Antibody variants against Spherulin-3A

The target is Spherulin-3A from Physarum polycephalum: MSVCKGVSGNPAKGEVFLYKHVNFQGDSWKVTGNVYDFRSVSGLNDVVSSVKVGPNTKAFIFKDDRFNGNFIRLEESSQVTDLTTRNLNDAISSIIVATFESA

The starting antibody Fv, with its heavy chain (HC) and light chain (LC) each numbered sequentially: VH: EVQLVESGGGLVQPGGSLRLSCAASGFTFSKYWMNWVRQAPGKGLEWVGEIRSKANGYTTHYAESVKGRFTISRDDSKNSLYLQMNSLKTEDTAVYYCARDPWAGGPELTRFGAIDPWGQGTTVTVSS VL: DIVMTQTPLSLSVTPGQPASISCKSSQSLVNRFGLILLNWVLQKPGQSPQRLIYEVSKRASGVPDRFSGSGSGTDFTLKISRVEAEDVGVYYCMQGYGLPTFGQGTKLEIK

Predicted structure:
């Protein structure tokens, strides 16, 4: 189960929180694995405006499905309050979630 | 506490076979790629091969020096990694380390290869 | 295979003095996601190897801040700002871009 709707607080290791509106507002989703096509998740495609990334976790968010097109890498424990500040004002359609051990 | 404990090393003649085991504990073994790394006496470290997680199809890759002679397998229900060594040569004499790749992610990721932690090693001596 | 070349291969340092180890790769270690897959590993006398630095400059847990890594592309450096007795051992750089390969190792001794 790689996507669940609704989040609270901050993401744990292996978790990425996606939010419909800027500044972590509106509908939200917890992602714990790769999502090949946001159209496969009700309400998620073309809506994400802000993101939080858990500790020891990297997220790679892509413009096109199946990990294609322009992307950005989000480092552990990072937050993006407004995705237009990252030159990603187009819809996001897929995500890779990877975890790593630092200890 | 994460632990990796190798066993099965010993003395074997050239052309012989030996099977090494590695018992893992303290982490979810099935999520991680696993490696074998060896060190010949007085020499540096040499990567031997890997086995990927179930999510990545349990695929294996080997150093050219051992390809076709060594086989890596795993049993996730026993938290165990194995190295079957056949057609052994004197140059296979080494300490063999079981080691984890600390990255876990989806099957489509390019290799993010790292190695941590390492077991204590088990010694294989190939001598006539 | 990606060849990793370390210099020097042996280093003798007075306690409290700095040390520097160079590692050069035969090709870029930057993957398609912009990660630089260069690691440093320490093997203390009589012990198994242990991870010291990952992603060029990130210290593994428990590694003192006197250890620092830097570099880009194909040229990487490990520095120890003040060498202590427990730092003796063999230091390896290791790439994880392709099938893993190690440098030859640099033996650090106290003189």
């Amino acid at each position: 189960m790689s996507v669940c709707k609704g989040v609270s607080g901050n993401p744990a290791k292996g978790e990425v929180f996606l939010y419909k509106h800027v500044n972590f507002q509106g509908d939200s989703w917890k992602v714990t694995g790769n999502v090949y096509d946001f159209r496969s998740v009700s309400g998620l495609n073309d809506v994400v405006s802000s993101v939080k990334v858990g500790p020891n976790t990297k997220a790679f968010i892509f413009k096109d499905d199946r990990f294609n097109g322009n992307f950005i890498r989000l480092e552990e424990s990072s937050q993006v309050t407004d995705l237009t500040t990252r030159n990603l004002n187009d819809a996001i359609s897929s995500i890779i979630v990877a975890t790593f051990e630092s200890a | 506490e994460v632990q990796l404990v190798e066993s099965g090393g010993g003395l074997v003649q050239p052309g012989g076979s030996l099977r090494l085991s590695c018992a893992a504990s303290g982490f979810t073994f099935s999520k991680y790629w696993m490696n074998w790394v060896r060190q010949a006496p007085g020499k540096g470290l040499e990567w031997v091969g890997e086995i990927r997680s179930k999510a990545n199809g349990y695929t294996t890759h080997y150093a050219e020096s051992v390809k076709g002679r060594f086989t890596i397998s795993r049993d996730d229900s026993k938290n165990s990694l194995y190295l079957q060594m056949n057609s052994l040569k004197t140059e296979d004499t080494a300490v063999y380390y079981c080691a984890r790749d600390p990255w876990a992610g989806g099957p489509e990721l390019t290799r993010f290869g790292a190695i941590d932690p390492w077991g204590q090693g088990t010694t294989v001596t190939v001598s006539s | 295979d990606i060849v990793m070349t370390q210099t020097p291969l042996s280093l003798s340092v007075t306690p409290g003095q700095p040390a520097s180890i160079s590692c050069k790769s035969s090709q870029s270690l930057v993957n398609r996601f912009g990660l630089i897959l260069l690691n440093w590993v320490l093997q203390k006398p009589g012990q198994s190897p242990q991870r010291l630095i990952y992603e060029v400059s990130k210290r593994a847990s428990g590694v003192p801040d006197r250890f620092s890594g830097s570099g880009s592309g194909t040229d990487f450096t490990l520095k120890i700002s003040r060498v202590e007795a427990e730092d003796v051992g063999v230091y390896y750089c290791m790439q994880g871009y392709g099938l893993p390969t190690f440098g030859q190792g640099t033996k650090l001794e106290i003189k």

Nothing here is measured; every structure and outcome is a computational prediction.

Once HC F112L is introduced in round 1, the antibody is predicted to be a far weaker binder. HC F112, in CDR-H3, rests against target F60, and with leucine there the complex cannot be modelled reliably. The aromatic pairing may be what is missed. The starting design remains the incumbent.

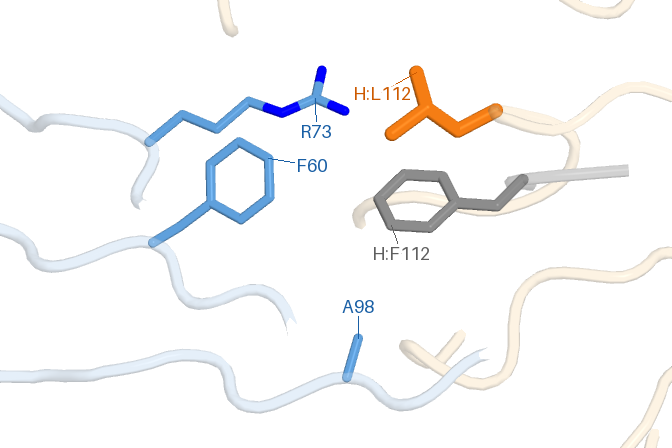
HC F112L near target F60, R73 and A98, with the old side chain gray, the new one orange and target residues blue. Here and below, any dashes link polar atoms that lie close in one sampled model; the text goes by what most predictions agree on, which may be fewer bonds.

Carrying HC G106T, LC R32M and LC L35Y in round 2, the antibody is expected to bind less readily. In CDR-L1, tyrosine keeps the leucine's contacts with target K58 and R73, adds F60 and hydrogen-bonds to E75. However, LC K58 loses its salt bridge to that glutamate, and HC W103 leaves target T99. The larger ring may unsettle its neighbours, though the other two mutations, which only graze the target, cannot be excluded.

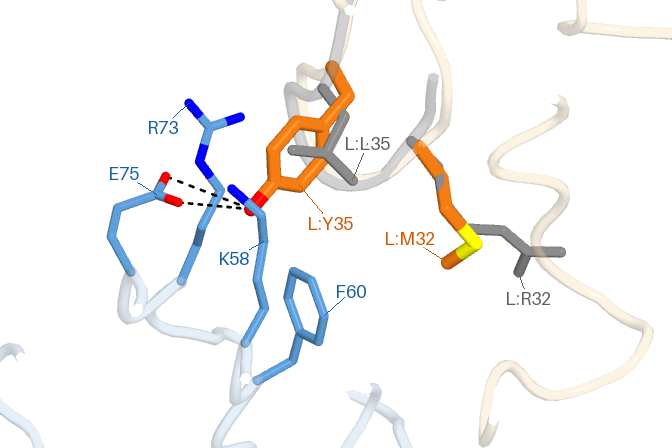
LC L35Y and LC R32M with target K58, F60, R73 and E75.

In round 3, the modelled interface for HC D101N with HC A104R is better than the incumbent's. HC 101 has no lasting target contact either way. HC R104 keeps the alanine's main-chain hydrogen bond with target T99 and now bonds to it through its side chain too. That bond or the removal of a negative charge from CDR-H3 could be responsible. Both mutations are carried forward.

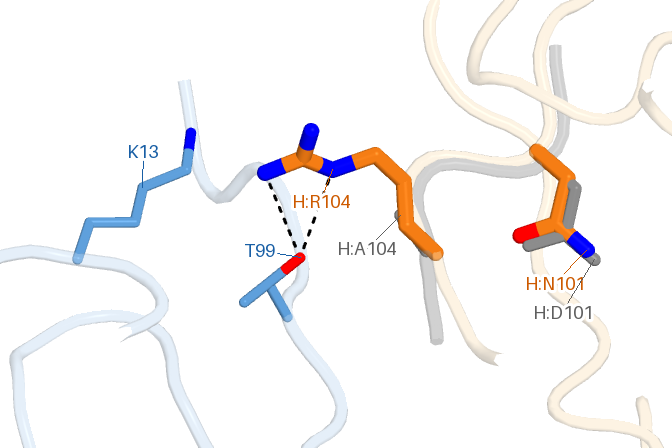
HC A104R and HC D101N with target K13 and T99.

As I read the prediction for round 4, combining HC R104P, LC F33L and LC A60S is a large loss for binding, and no reliable complex emerges. Proline lacks the amide hydrogen that may be needed to pair with target T99. Leucine would fill less of the patch that LC F33 covers, formed by target F60, F62, F71 and I96. Either seems a likelier cause than the change at LC A60, which only brushes target S102.

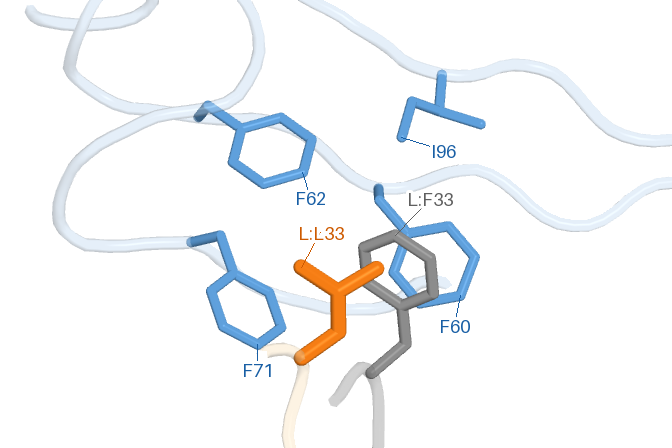
LC F33L with target F60, F62, F71 and I96.

As for HC G105N, G106V and A114S in round 5, predicted binding is much like the incumbent's. Where glycine had no stable contact, HC N105 hydrogen-bonds to target N34 and the backbone of V97; the other two new residues stay clear. HC P107 gains target F67 while LC L35 loses target F60, so the changes may cancel. None is kept.

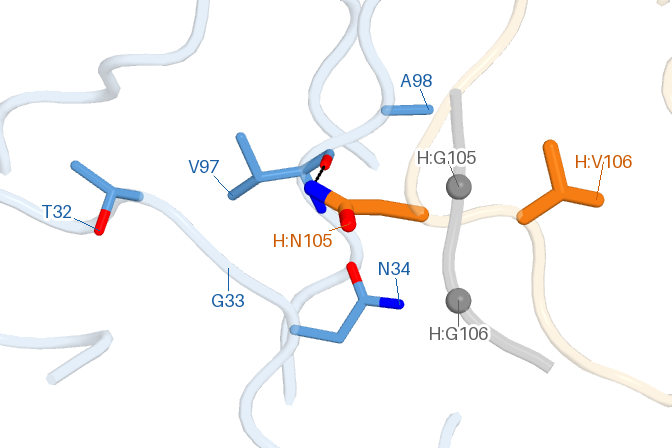
HC G105N and G106V with target N34, V97 and A98.

Under round 6's HC W33A, G105N and A114S, interaction with the target is predicted to be disfavoured. HC N105 reaches target V97 and A98, while HC 33 and 114 make no lasting contact. HC F112 loses target F60 and A98, and HC W103 loses target T99. New contacts, including HC L109 against target F60, apparently do not compensate.

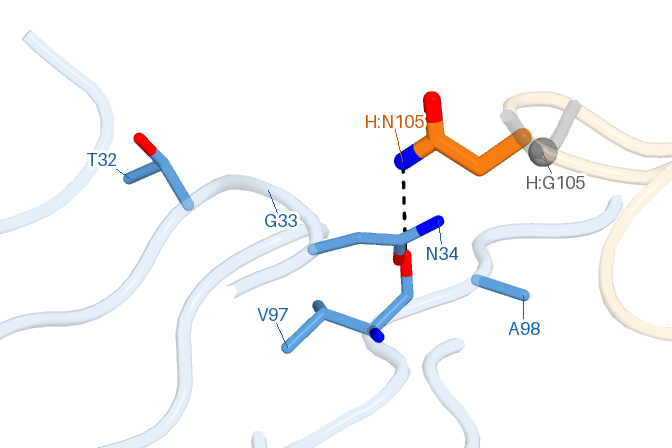
HC G105N with target N34, V97 and A98.

Once HC G105N and T110L are introduced in round 7, computed binding is neither tighter nor weaker. HC N105 pairs its backbone with that of target A98, HC E108 bonds to target N34, and HC R104 engages target T99 more fully, while HC L110 stays off the surface. The added contacts bring no evident benefit, and the incumbent stands.

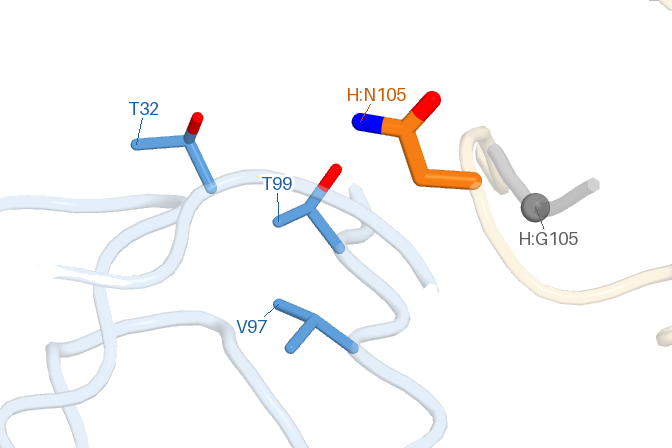
HC G105N with target T32, V97 and T99.

With HC Y32S, W103Y and R104L in round 8, the antibody is expected to bind about as before. Serine gives up HC Y32's hydrogen bond and packing with target E101. HC Y103 retains only target F100, where tryptophan also covered K58, A98 and T99. HC L104 lies along target T99, F100 and E101, which may offset those losses. The set is not adopted.

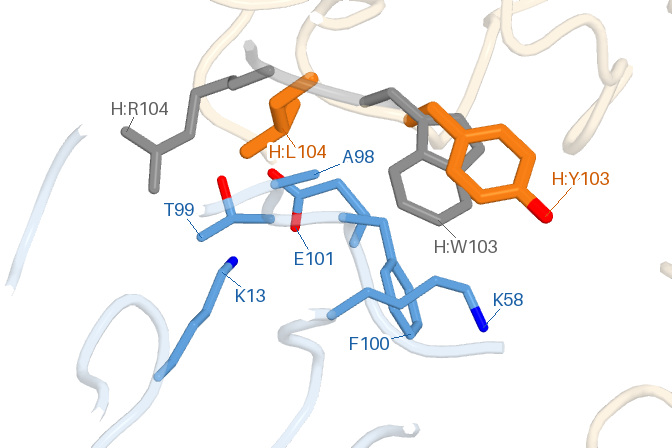
HC R104L and W103Y with target K58, A98, T99, F100 and E101.

In round 9, the modelled interface for HC L109Q is about equal to the incumbent's. Neither residue holds a target contact in this background, which probably explains why a polar side chain is tolerated despite some packing lost elsewhere. Leucine stays.

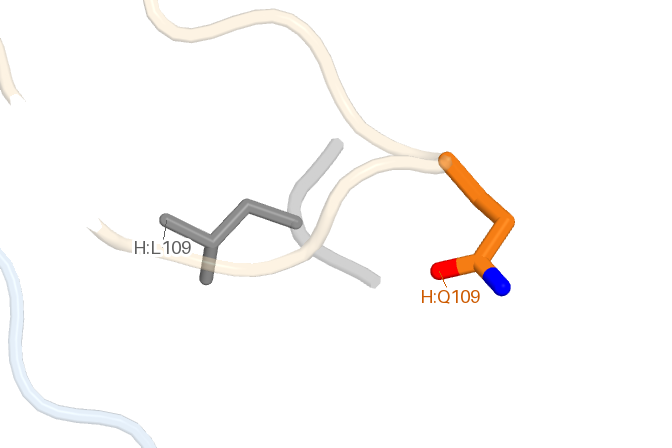
HC L109Q, with the old binder superimposed on the new pose and no target residue near enough to draw.

The way I see round 10, LC F33W is a non-event for predicted binding. Tryptophan covers the same target F60, F62, F71 and I96 and keeps the backbone hydrogen bond to target R73. This hydrophobic patch seems to accept a larger aromatic without rewarding it, so phenylalanine remains.

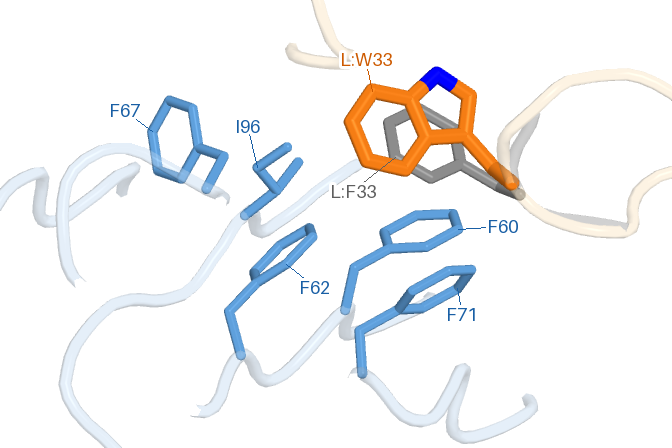
LC F33W with target F60, F62, F67, F71 and I96.

Regarding HC P102L in round 11, the antibody is predicted to bind far more loosely. The proline sits against target E101, and their backbones share a hydrogen bond. Leucine yields no trustworthy bound structure, suggesting that the rigid ring holds CDR-H3 in the shape this pairing requires.

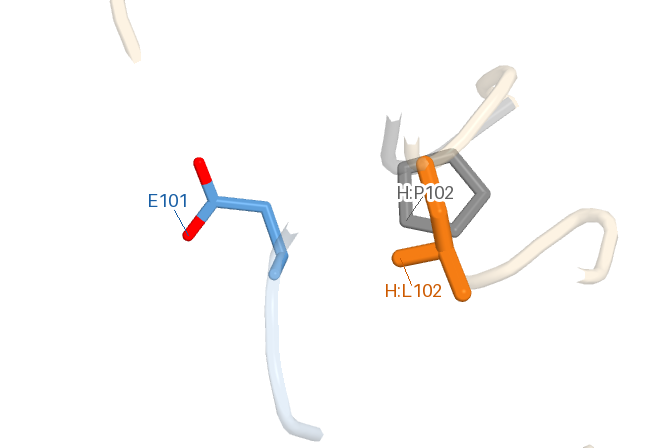
HC P102L with target E101.

Under round 12's HC G105N, G106V and T110L, interaction is predicted to be favoured, and all three join the incumbent. HC N105 again bonds to target N34 and the V97 backbone, HC V106 gives up the glycine's faint touch on target N34, and HC P107 gains target F67. HC L110 just reaches target I96. Rounds 5 and 7 each held part of this set without benefit, so the combination appears to matter. Unlike in round 5, LC L35 keeps target F60.

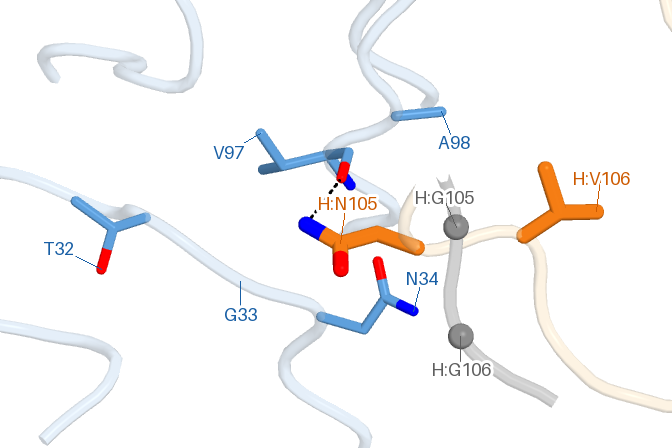
HC G105N and G106V with target T32, G33, N34, V97 and A98.

Once HC W103Y is introduced alone in round 13, predicted binding weakens. As in round 8, tyrosine holds target F100 but loses K58, A98 and T99. HC N105 also loses its bond to target V97. The broader indole seems better able to span these residues, and the accompanying mutations may have masked this cost earlier.

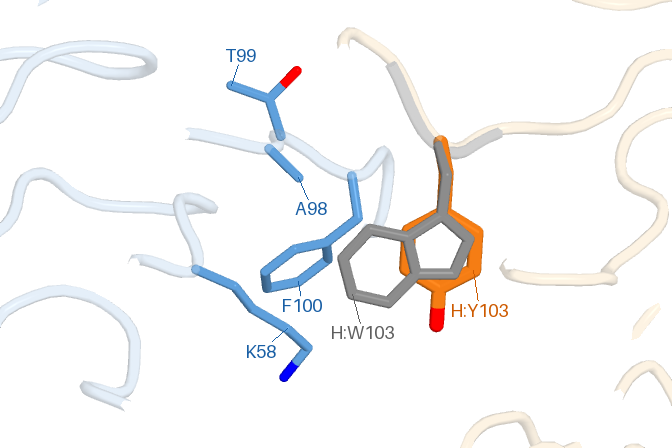
HC W103Y with target K58, A98, T99 and F100.

Bearing HC R104L, LC F33Y and LC G34Q in round 14, the antibody is expected to bind far less readily. All three positions keep their backbone hydrogen bonds, and LC Y33 trades target F71 for I96. Packing is lost between HC W103 and target T99, HC P107 and target F67, and LC S61 and target A103. Replacing glycine may strain CDR-L1, or the hydroxyl may suit the hydrophobic patch poorly, but the contacts do not fully explain so large a drop.

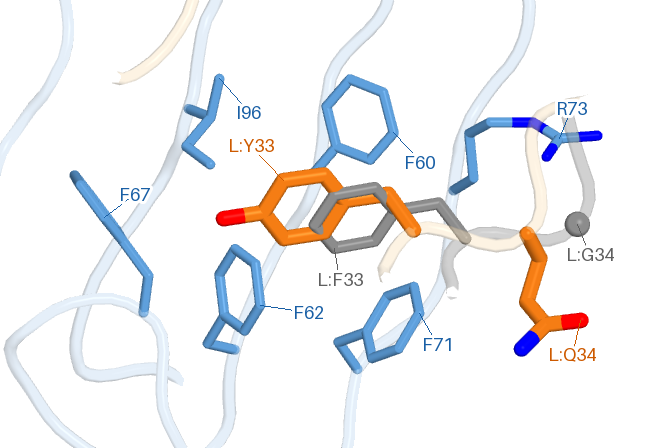
LC F33Y and G34Q with target F60, F62, F71, R73 and I96.

In round 15, the modelled interface for HC W33A is better than the incumbent's, and the mutation is kept. This CDR-H1 position has no stable target contact before or after, so the contacts offer no explanation. Removing bulk might let neighbouring loops settle, although the same mutation belonged to round 6's weaker variant, so any benefit may depend on context.

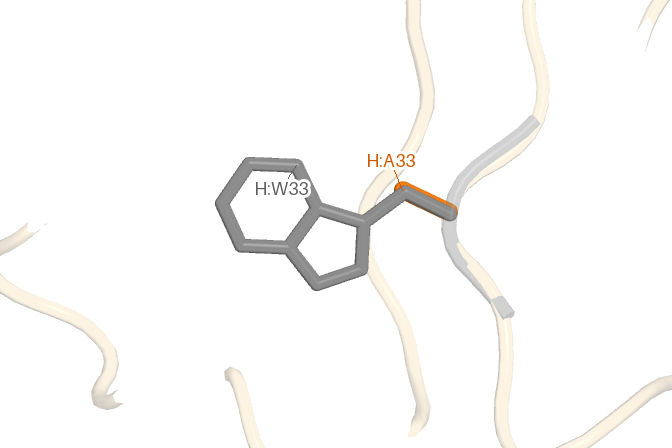
HC W33A, with no target residue near enough to draw.

On my reading of round 16, HC R104L is a loss for predicted binding. Leucine preserves the main-chain bond with target T99 and even adds packing there, while LC E55 comes near the like-charged target E76. Arginine's charge or reach may help in this background, though leucine was tolerated within round 8's set.

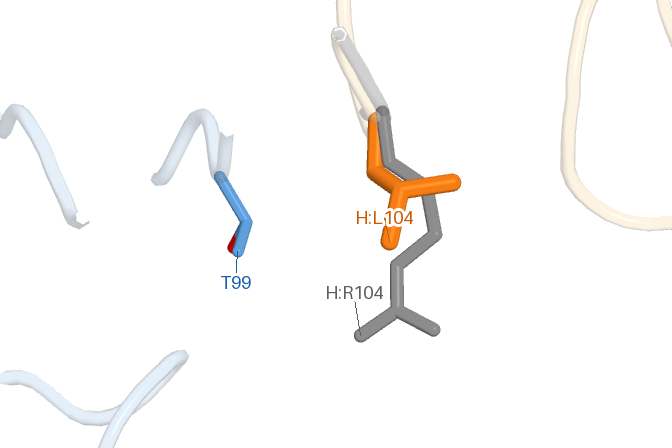
HC R104L with target T99.

The best design is that of round 15, which carries HC W33A, D101N, A104R, G105N, G106V and T110L and is predicted to bind far better than the start: VH: EVQLVESGGGLVQPGGSLRLSCAASGFTFSKYAMNWVRQAPGKGLEWVGEIRSKANGYTTHYAESVKGRFTISRDDSKNSLYLQMNSLKTEDTAVYYCARNPWRNVPELLRFGAIDPWGQGTTVTVSS VL: DIVMTQTPLSLSVTPGQPASISCKSSQSLVNRFGLILLNWVLQKPGQSPQRLIYEVSKRASGVPDRFSGSGSGTDFTLKISRVEAEDVGVYYCMQGYGLPTFGQGTKLEIK

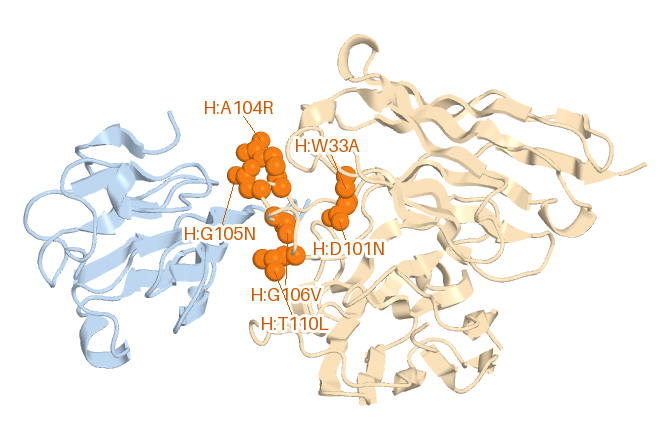
The final complex, with the target pale blue, the binder pale orange and side chains that differ from the start as orange spheres.

The predictions favour a CDR-H3 that hydrogen-bonds along target V97 to E101, with rigid proline at HC 102, broad tryptophan at HC 103 and arginine rather than leucine at HC 104. HC N105, V106 and L110 are favoured as a set, and alongside them so is a small residue at HC 33. The hydrophobic face around target F60 suits phenylalanine at HC 112 and phenylalanine or tryptophan at LC 33. At its edge, the best design retains salt bridges from LC E55 to target K58 and from LC K58 to target E75 and E76, though neither binder position was varied.

The predictions argue most clearly against leucine at HC 102 or 112, and also against tyrosine alone at HC 103. Proline at HC 104, leucine or tyrosine at LC 33, and added bulk at LC 34 or 35 appear only within weaker combinations, so they call for caution although their individual effects are unresolved.